Nanobody mutations against an HTH merR-type domain-containing protein

The surface this nanobody covers on its target, an HTH merR-type domain-containing protein, is mostly helical, with a few loops. It combines nonpolar side chains, notably phenylalanine and methionine, with a polar stretch rich in aspartate and glutamate. All structures here are modelled, and every verdict on binding is a prediction drawn from them, not a measurement.

Target sequence: MSNNKKYSIGEFSAKTGTSIRTLHYYDEIGLLKAEKQLSSGHRQYNDQDVLTLQKIVSFKFLGYSLEQIGKMMKESSFNSNLNDTLQKQKKAFEQKKEQIETTLNAINRTIELIADEGEVDSPVLMSLINSMQIEKDQRLWVEQHISKDVADQLFNKPKEELVALDKEFIQLSKEVKRLMGKSVQDPEVQELVDKHMKATFEFVGEEAIYAIQDLEDLEKERLENMFSSPYTKEEEEWLNQAMEYYMIQNGMYTPKVD

Starting binder sequence: QVQLVETGGGLVQPGGSLRLSCAASGFTISIYRMGWARQVPGKGLEWVSYIRLDGIIYYQSSVKGRFTISRDNAKSTVYLQMNSLKPEDTAVYYCARSFRILDLRSGLLEITYWGQGTQVTVSS

Predicted complex (target, then binder):
Amino acid sequence: MSNNKKYSIGEFSAKTGTSIRTLHYYDEIGLLKAEKQLSSGHRQYNDQDVLTLQKIVSFKFLGYSLEQIGKMMKESSFNSNLNDTLQKQKKAFEQKKEQIETTLNAINRTIELIADEGEVDSPVLMSLINSMQIEKDQRLWVEQHISKDVADQLFNKPKEELVALDKEFIQLSKEVKRLMGKSVQDPEVQELVDKHMKATFEFVGEEAIYAIQDLEDLEKERLENMFSSPYTKEEEEWLNQAMEYYMIQNGMYTPKVD
Amino acid sequence: QVQLVETGGGLVQPGGSLRLSCAASGFTISIYRMGWARQVPGKGLEWVSYIRLDGIIYYQSSVKGRFTISRDNAKSTVYLQMNSLKPEDTAVYYCARSFRILDLRSGLLEITYWGQGTQVTVSS
């Protein structure tokens, strides 16, 4: 019943299904250390090492890194902590699954836009894809700083309305790139800004616009960092100047009154 | 067309008082952040006080307790009552209107419109 069998690295590799190269690496990093035979210096493994490797392989299957596995196996309360560790891993994989689904949805929406609109400028397309990927973060921000009802109104729109907004953004972006370099006072530039401002106010809505006015500097910076601009720095500066002139001349875009 | 016109500046002795007025036209002041900034000689532009849309008032630490900002929406006017004036309060004082817009794809834009300013000089 006692088992004192020793395995060479080749025998251990064959028994466990783990490559000799991997076993060398595990020994080198201390994750599964081999005992060395004094006379030859060859690596030796025992039946306890089989059990240790089985744990390593099992946790690798569950998605843990080798560093995490090493820490988990060194803790004196390993079995009592296992449930906590698995719950955390479950949550991490649930988050990854959600990210993959979001990405796939963004890809599908993008394929449909290309089919409908033909060739779209690459920075504009990347900006749309980024916006699709951060929609959940944008919704959470609106829920936290405004209300769930406003977030539902903004982010639960019918599909055809969302597609129309994406198409409008593509067209506005084409006009920004075409008009770049003209005087910001040019009537055509100001007409572009007027269209852009009205589209922004219609999408965002009055309640959200007023909520952003009094954001603290740290929250303001966090909101700004959510966005990926489709414009070069020069285009952004030009557009900002055109919007400033628009606001001065028009006394500001007035929210709709019902 | 948007206009901000500051009045009420002038020369005053240390310890004295001034009341600045900012007459606004071309917009509704109650839906903007309204305030006062100053340009101290040899220094940059700095905020003195402003009224947030939620009604909370900011004061720079060096003026808190001495200056009072208020507004009269019916007259479209913002005031800065300045008491216990010190020589270091000498500056050009600007009325300001600030507004933030969230652009759908490029982020947050803050637009500030400034008046022409009124000189305040505190000296004996």

The binder's CDR3 loop supplies most of the interface. Its Phe99, Ile101, Leu102 and Leu104 meet nonpolar target side chains, while Arg100 hydrogen-bonds to the target backbone. CDR2 sits beside target Asp214, and CDR1 reaches target Tyr210 and Met252. Residues belong to the binder unless marked as the target's. Each mutant is built on and compared with the current lead, initially the starting design.

1. Q: What does Gly107Val in CDR3 do? A: It is predicted to impair binding and is dropped. Glycine grazes target Phe227, whereas valine rests against target Ser229. Phe99 and Ile101 gain contacts, but Tyr32 loses its hydrogen bond to target Gly251, and Arg105 leaves target Phe169. A branched residue may disturb a loop shape that glycine allows.

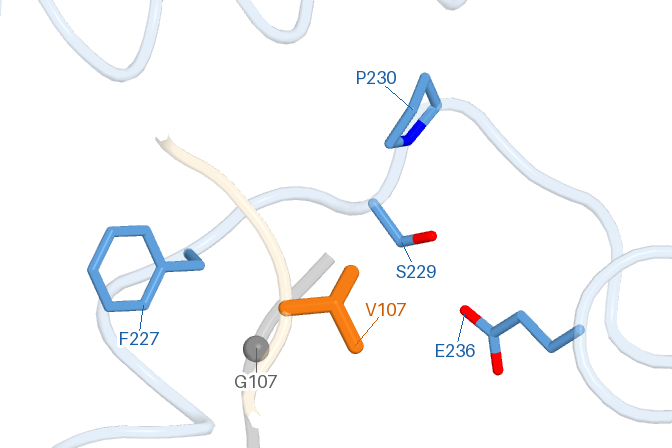
Gly107Val near target Phe227 and Ser229, with the old residue gray, the new one orange and target residues blue. Dashes in these pictures mark polar contacts in a single prediction; the text goes by what most predictions agree on, which may be fewer bonds.

2. Q: How does Leu109Thr in CDR3 fare? A: Predicted affinity rises, making this the current lead. Threonine keeps leucine's contact with target Met243, and Ser106 now meets target Phe169. The smaller, more polar side chain may let the loop settle more comfortably.

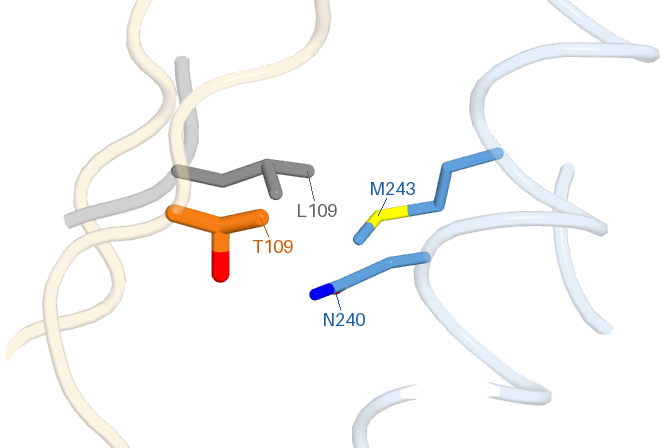
Leu109Thr beside target Asn240 and Met243.

3. Q: What follows from Arg97Val/Leu108Arg in CDR3? A: The predicted loss is large, so neither is kept. Position 97 is peripheral with either residue. Leu108 lies against target Lys220 and Glu224, while arginine turns to target Glu236, Asn240 and Met243, forming a salt bridge and a hydrogen bond. Despite gains elsewhere, Phe99, Leu102 and Leu104 lose target Met247, Phe227 and Phe203, respectively. The new bonds seem a poor trade for that hydrophobic packing.

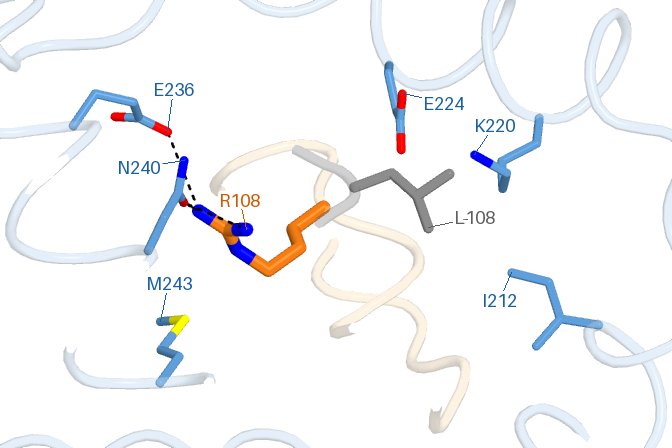
Leu108Arg among target Lys220, Glu224, Glu236, Asn240 and Met243.

4. Q: What about Leu104Thr/Tyr113Gln, also in CDR3? A: The mutant comes out far behind in the prediction and is discarded. In the current lead, Leu104 nestles among target Leu154, Phe155, Phe203 and Phe227, and Tyr113 touches target Ile248. The mutant cannot be placed reliably, but smaller, polar residues plausibly suit these oily surfaces less well.

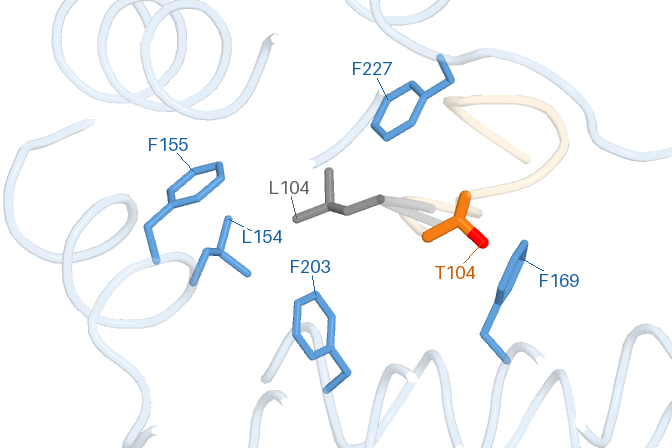
Leu104Thr with target Leu154, Phe155, Phe203 and Phe227.

5. Q: What is the effect of Asp54Asn in CDR2? A: Predicted binding is essentially unchanged, and the current lead stays. Both residues hydrogen-bond through their backbone to target Asp214. Asparagine also leans on it and removes a pairing of negative charges, apparently to little benefit.

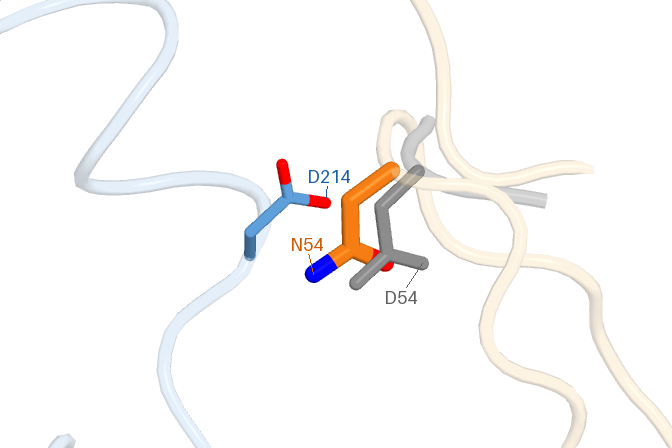
Asp54Asn next to target Asp214.

6. Q: How does Tyr32Leu/Gly107Gln, spanning CDR1 and CDR3, compare? A: Predicted affinity falls sharply, and the pair is dropped. Tyr32 normally contacts target Met252, and Gly107 skims target Phe227. No dependable complex emerges to separate the effects, although replacing Gly107 again accompanies a loss.

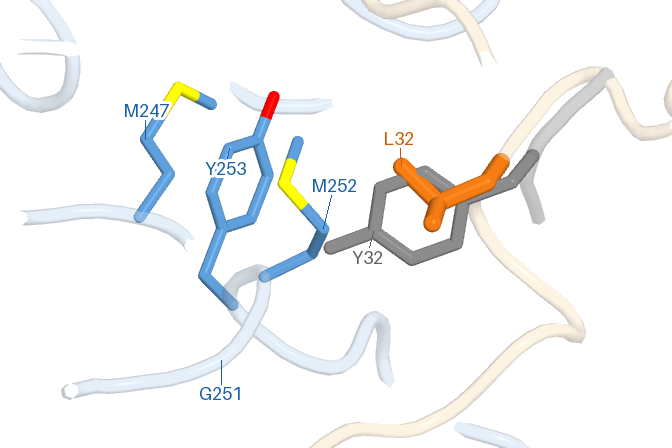
Tyr32Leu near target Met247, Gly251, Met252 and Tyr253.

7. Q: What happens with Phe99Val in CDR3? A: Predicted binding is greatly reduced, so phenylalanine stays. Its ring contacts target Phe201, Ile209, Gln213, Met247 and Tyr253. The mutant's placement is uncertain, but valine is probably too short to span this patch, despite being hydrophobic.

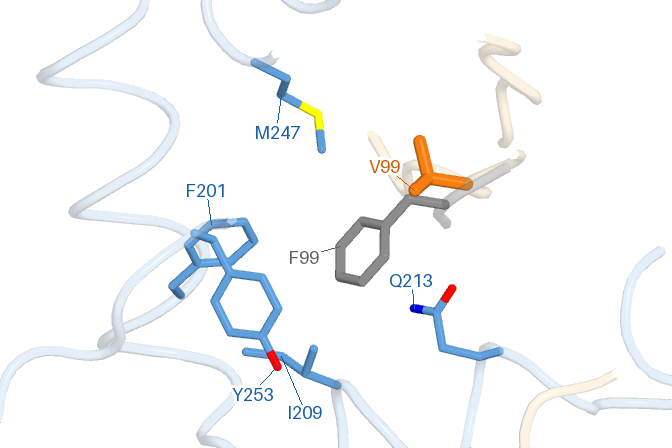
Phe99Val, laid onto the earlier design's pose, among target Phe201, Ile209, Gln213, Met247 and Tyr253.

8. Q: What comes of Tyr32Arg/Leu53Gly/Ser106Ala, with a mutation in each CDR? A: A large predicted loss rules it out. In the current lead, Tyr32 meets target Met252, Leu53 covers target Tyr210, Gln213 and Asp214, and Ser106 touches target Phe169 and Pro230. Removing the leucine side chain could leave a gap, but the model is too uncertain to assign blame.

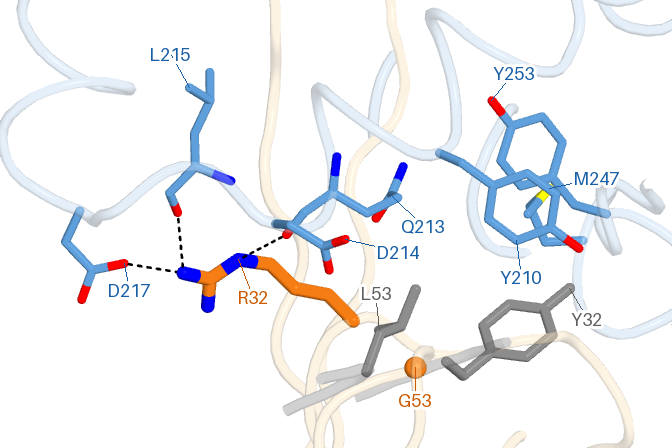
Tyr32Arg/Leu53Gly with target Tyr210, Gln213, Asp214 and Met247.

9. Q: Where does Phe99Val/Arg105Leu/Thr109Ser in CDR3 land? A: It lands far behind in the prediction and is set aside. Val99 touches target Met247 and Met252 but misses target Phe201, Ile209 and Gln213. Leu105 retains target Leu128 and Phe169 but forfeits the salt bridge to target Asp166, and Ser109 only brushes target Met243. Phe99Val is costly alone, so the others' share is unclear.

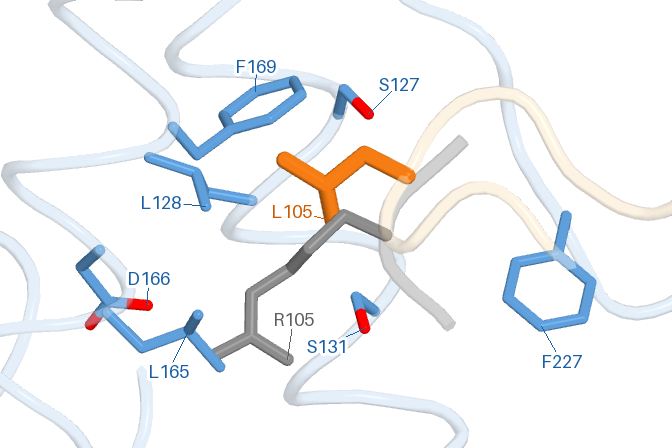
Arg105Leu near target Ser127, Leu128, Asp166 and Phe169.

10. Q: And Phe99Val/Arg100Tyr/Leu102Ile, in the same loop? A: It is predicted to impair binding severely and is not kept. Arg100 normally hydrogen-bonds to the backbone of target Ile212, Gln213 and Leu215 and pairs with target Asp217. Leu102 lies against target Ile212, Leu223 and Phe227. The new contacts cannot be established, and Phe99Val may suffice to explain the result.

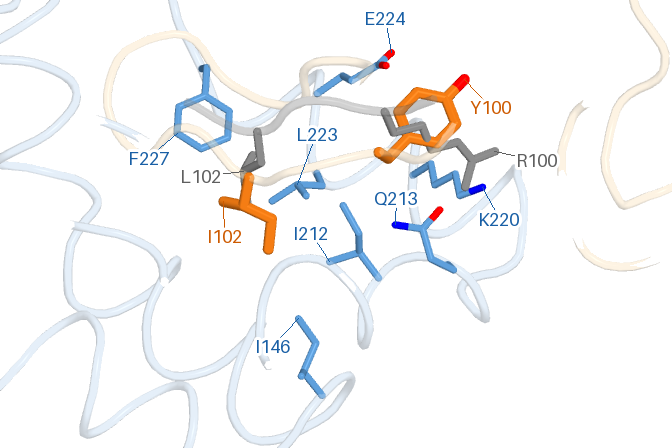
Arg100Tyr/Leu102Ile with target Ile212, Gln213, Lys220, Leu223 and Phe227.

11. Q: What does Tyr32Lys/Arg100Tyr do? A: Predicted affinity falls steeply, leaving the current lead in place. The mutations remove the ring beside target Met252 and the charge paired with target Asp217. With no trustworthy structure for the mutant, either or both could be responsible.

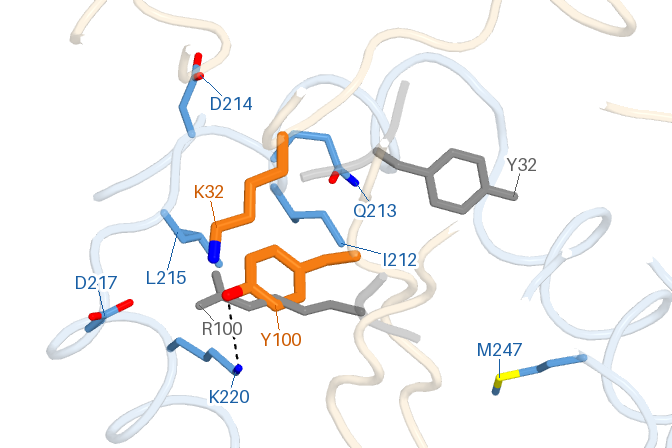
Tyr32Lys/Arg100Tyr near target Gln213, Asp217, Lys220 and Met247.

12. Q: How does Phe27Ser/Arg100Trp, in CDR1 and CDR3, fare? A: It is predicted to improve binding and becomes the current lead. Ser27 gives up only a glancing contact with target Met252. Trp100 loses arginine's side-chain bonds but keeps the backbone hydrogen bond to target Gln213 and lies against target Gln213 and Lys220. Arg33 takes over the salt bridge to target Asp217, though near target Lys220, and Arg105 gains target Leu165. A broad ring plus a replacement salt bridge may explain the gain, but neither mutation is tested alone.

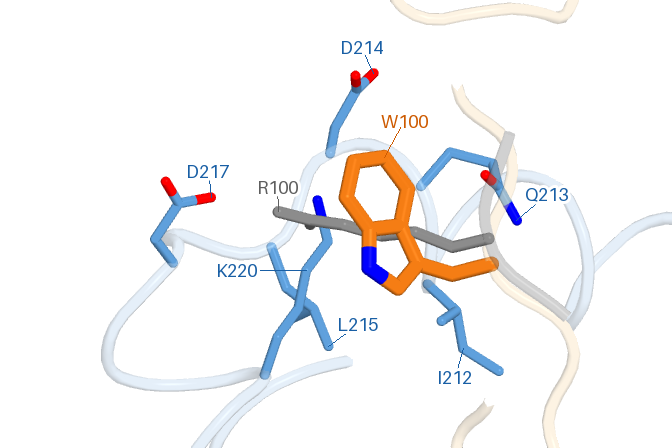
Arg100Trp beside target Ile212, Gln213, Asp217 and Lys220.

13. Q: What is the effect of Ile56Lys in CDR2? A: Predicted affinity stays about level, and the mutation is not adopted. Neither side chain makes lasting contact with the target, which fits the result, although Leu53 picks up target Tyr210.

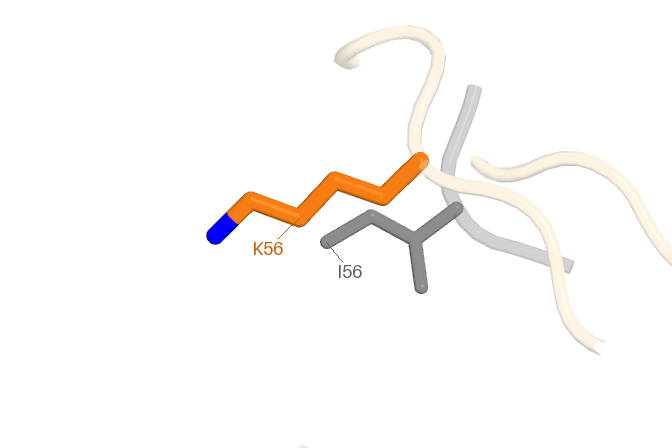
Ile56Lys, with no target residue close enough to draw.

14. Q: What happens with Ser106Trp in CDR3? A: It brings a large predicted loss, so serine stays. Serine lightly touches target Phe169 and Phe227, whereas tryptophan reaches target His196, Leu239 and Met243. Asp103 gains a hydrogen bond to target His196, but Phe99 loses target Met247 and Ile111 loses target Glu244. Accommodating the bulky ring may displace the loop.

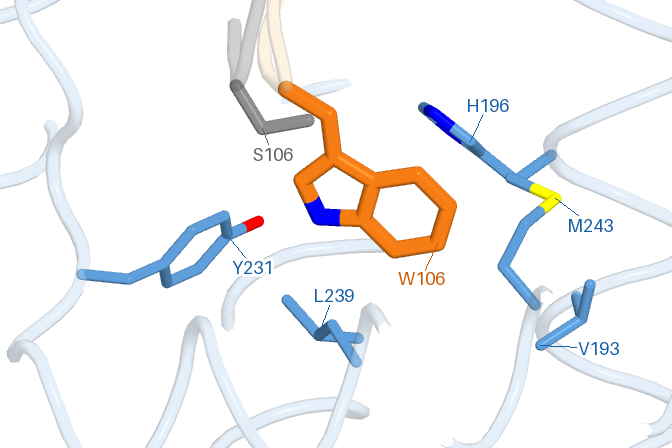
Ser106Trp, with the old binder laid onto the new pose, near target His196, Leu239 and Met243.

15. Q: How does Tyr32Phe/Asp54Asn compare? A: Predicted binding is about the same, and the current lead stands. Lacking the hydroxyl, Phe32 loses a hydrogen bond to the backbone of target Met252, yet still touches that residue and adds target Met247. Asn54 keeps its hold on target Asp214. Since Asp54Asn alone is neutral in mutant 5, the hydroxyl appears dispensable.

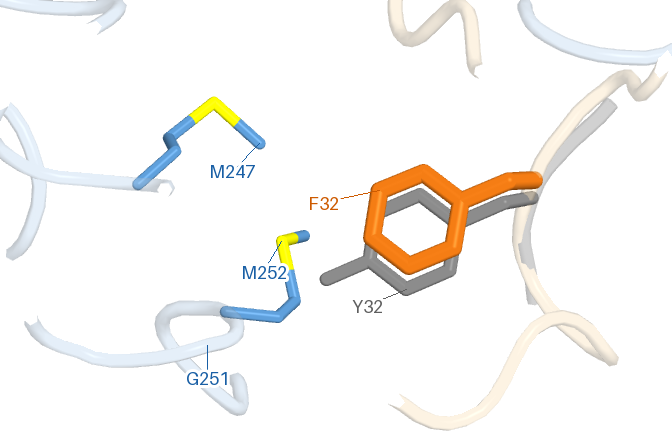
Tyr32Phe beside target Met247, Gly251 and Met252.

16. Q: What comes of Ile31Ser/Trp100Ile/Ser106Pro, in CDR1 and CDR3? A: Predicted binding is much reduced, and the mutant is discarded. Ile31 normally contacts target Tyr210 and Met252, Trp100 covers target Gln213 and Lys220, and Ser106 makes only light contact. Smaller side chains may lose packing and proline may distort the loop, but no reliable complex is available to confirm either idea.

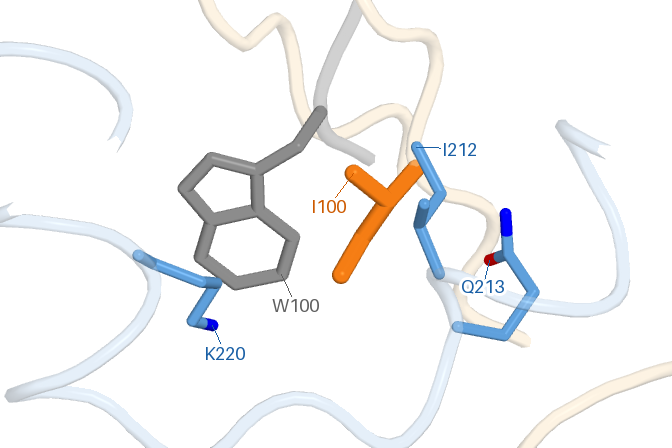
Trp100Ile near target Ile212, Gln213 and Lys220.

17. Q: What does Ser27Phe/Asp54Asn/Ile56Lys, in CDR1 and CDR2, do? A: It comes out ahead in the prediction and becomes the current lead. Positions 27 and 56 have no stable target contact before or after. Asn54 keeps its contacts with target Asp214 without the like charge, and Leu53 gains target Tyr210. Asp54Asn and Ile56Lys are each neutral in earlier mutants, so the restored Phe27 or the combination may matter. The contacts do not settle which.

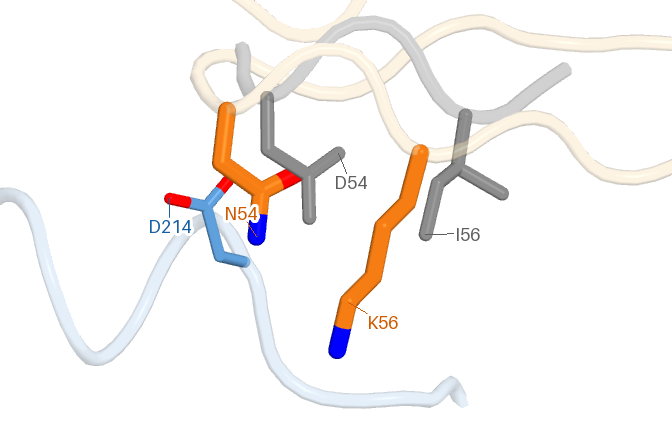
Asp54Asn/Ile56Lys with target Asp214.

Mutant 17 is the best design overall and differs from the start by Asp54Asn/Ile56Lys/Arg100Trp/Leu109Thr. Its predicted binding is far better than the starting design's, and its interface is modelled with moderate confidence.

Final binder sequence: QVQLVETGGGLVQPGGSLRLSCAASGFTISIYRMGWARQVPGKGLEWVSYIRLNGKIYYQSSVKGRFTISRDNAKSTVYLQMNSLKPEDTAVYYCARSFWILDLRSGLTEITYWGQGTQVTVSS

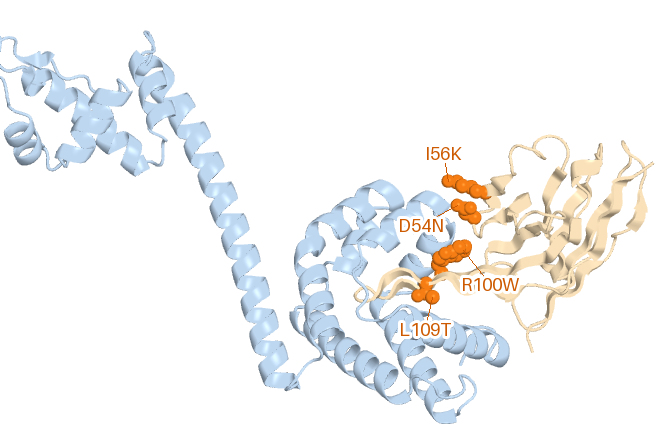
The whole final complex, with the target pale blue, the binder pale orange and side chains that differ from the start as orange spheres.

Against this target, the predictions favor a largely hydrophobic CDR3. The clearest preference is for a large ring at position 99, facing target Phe201, Ile209 and Met247. Nonpolar Ile101, Leu102, Leu104, Leu108 and Ile111 extend the interface, though none is tested alone. The favored designs carry tryptophan at 100, over target Gln213 and Lys220, and threonine at 109. Arg33, Arg52 and Arg105 pair with target Asp217, Glu216 and Asp166, respectively, while Leu53 and an uncharged Asn54 offer backbone hydrogen bonds to target Asp214. Either tyrosine or phenylalanine suits position 32.

The predictions disfavor shrinking Phe99 to valine, adding bulk at Ser106 or Gly107, and combinations that give up established hydrophobic packing, even in exchange for a new salt bridge.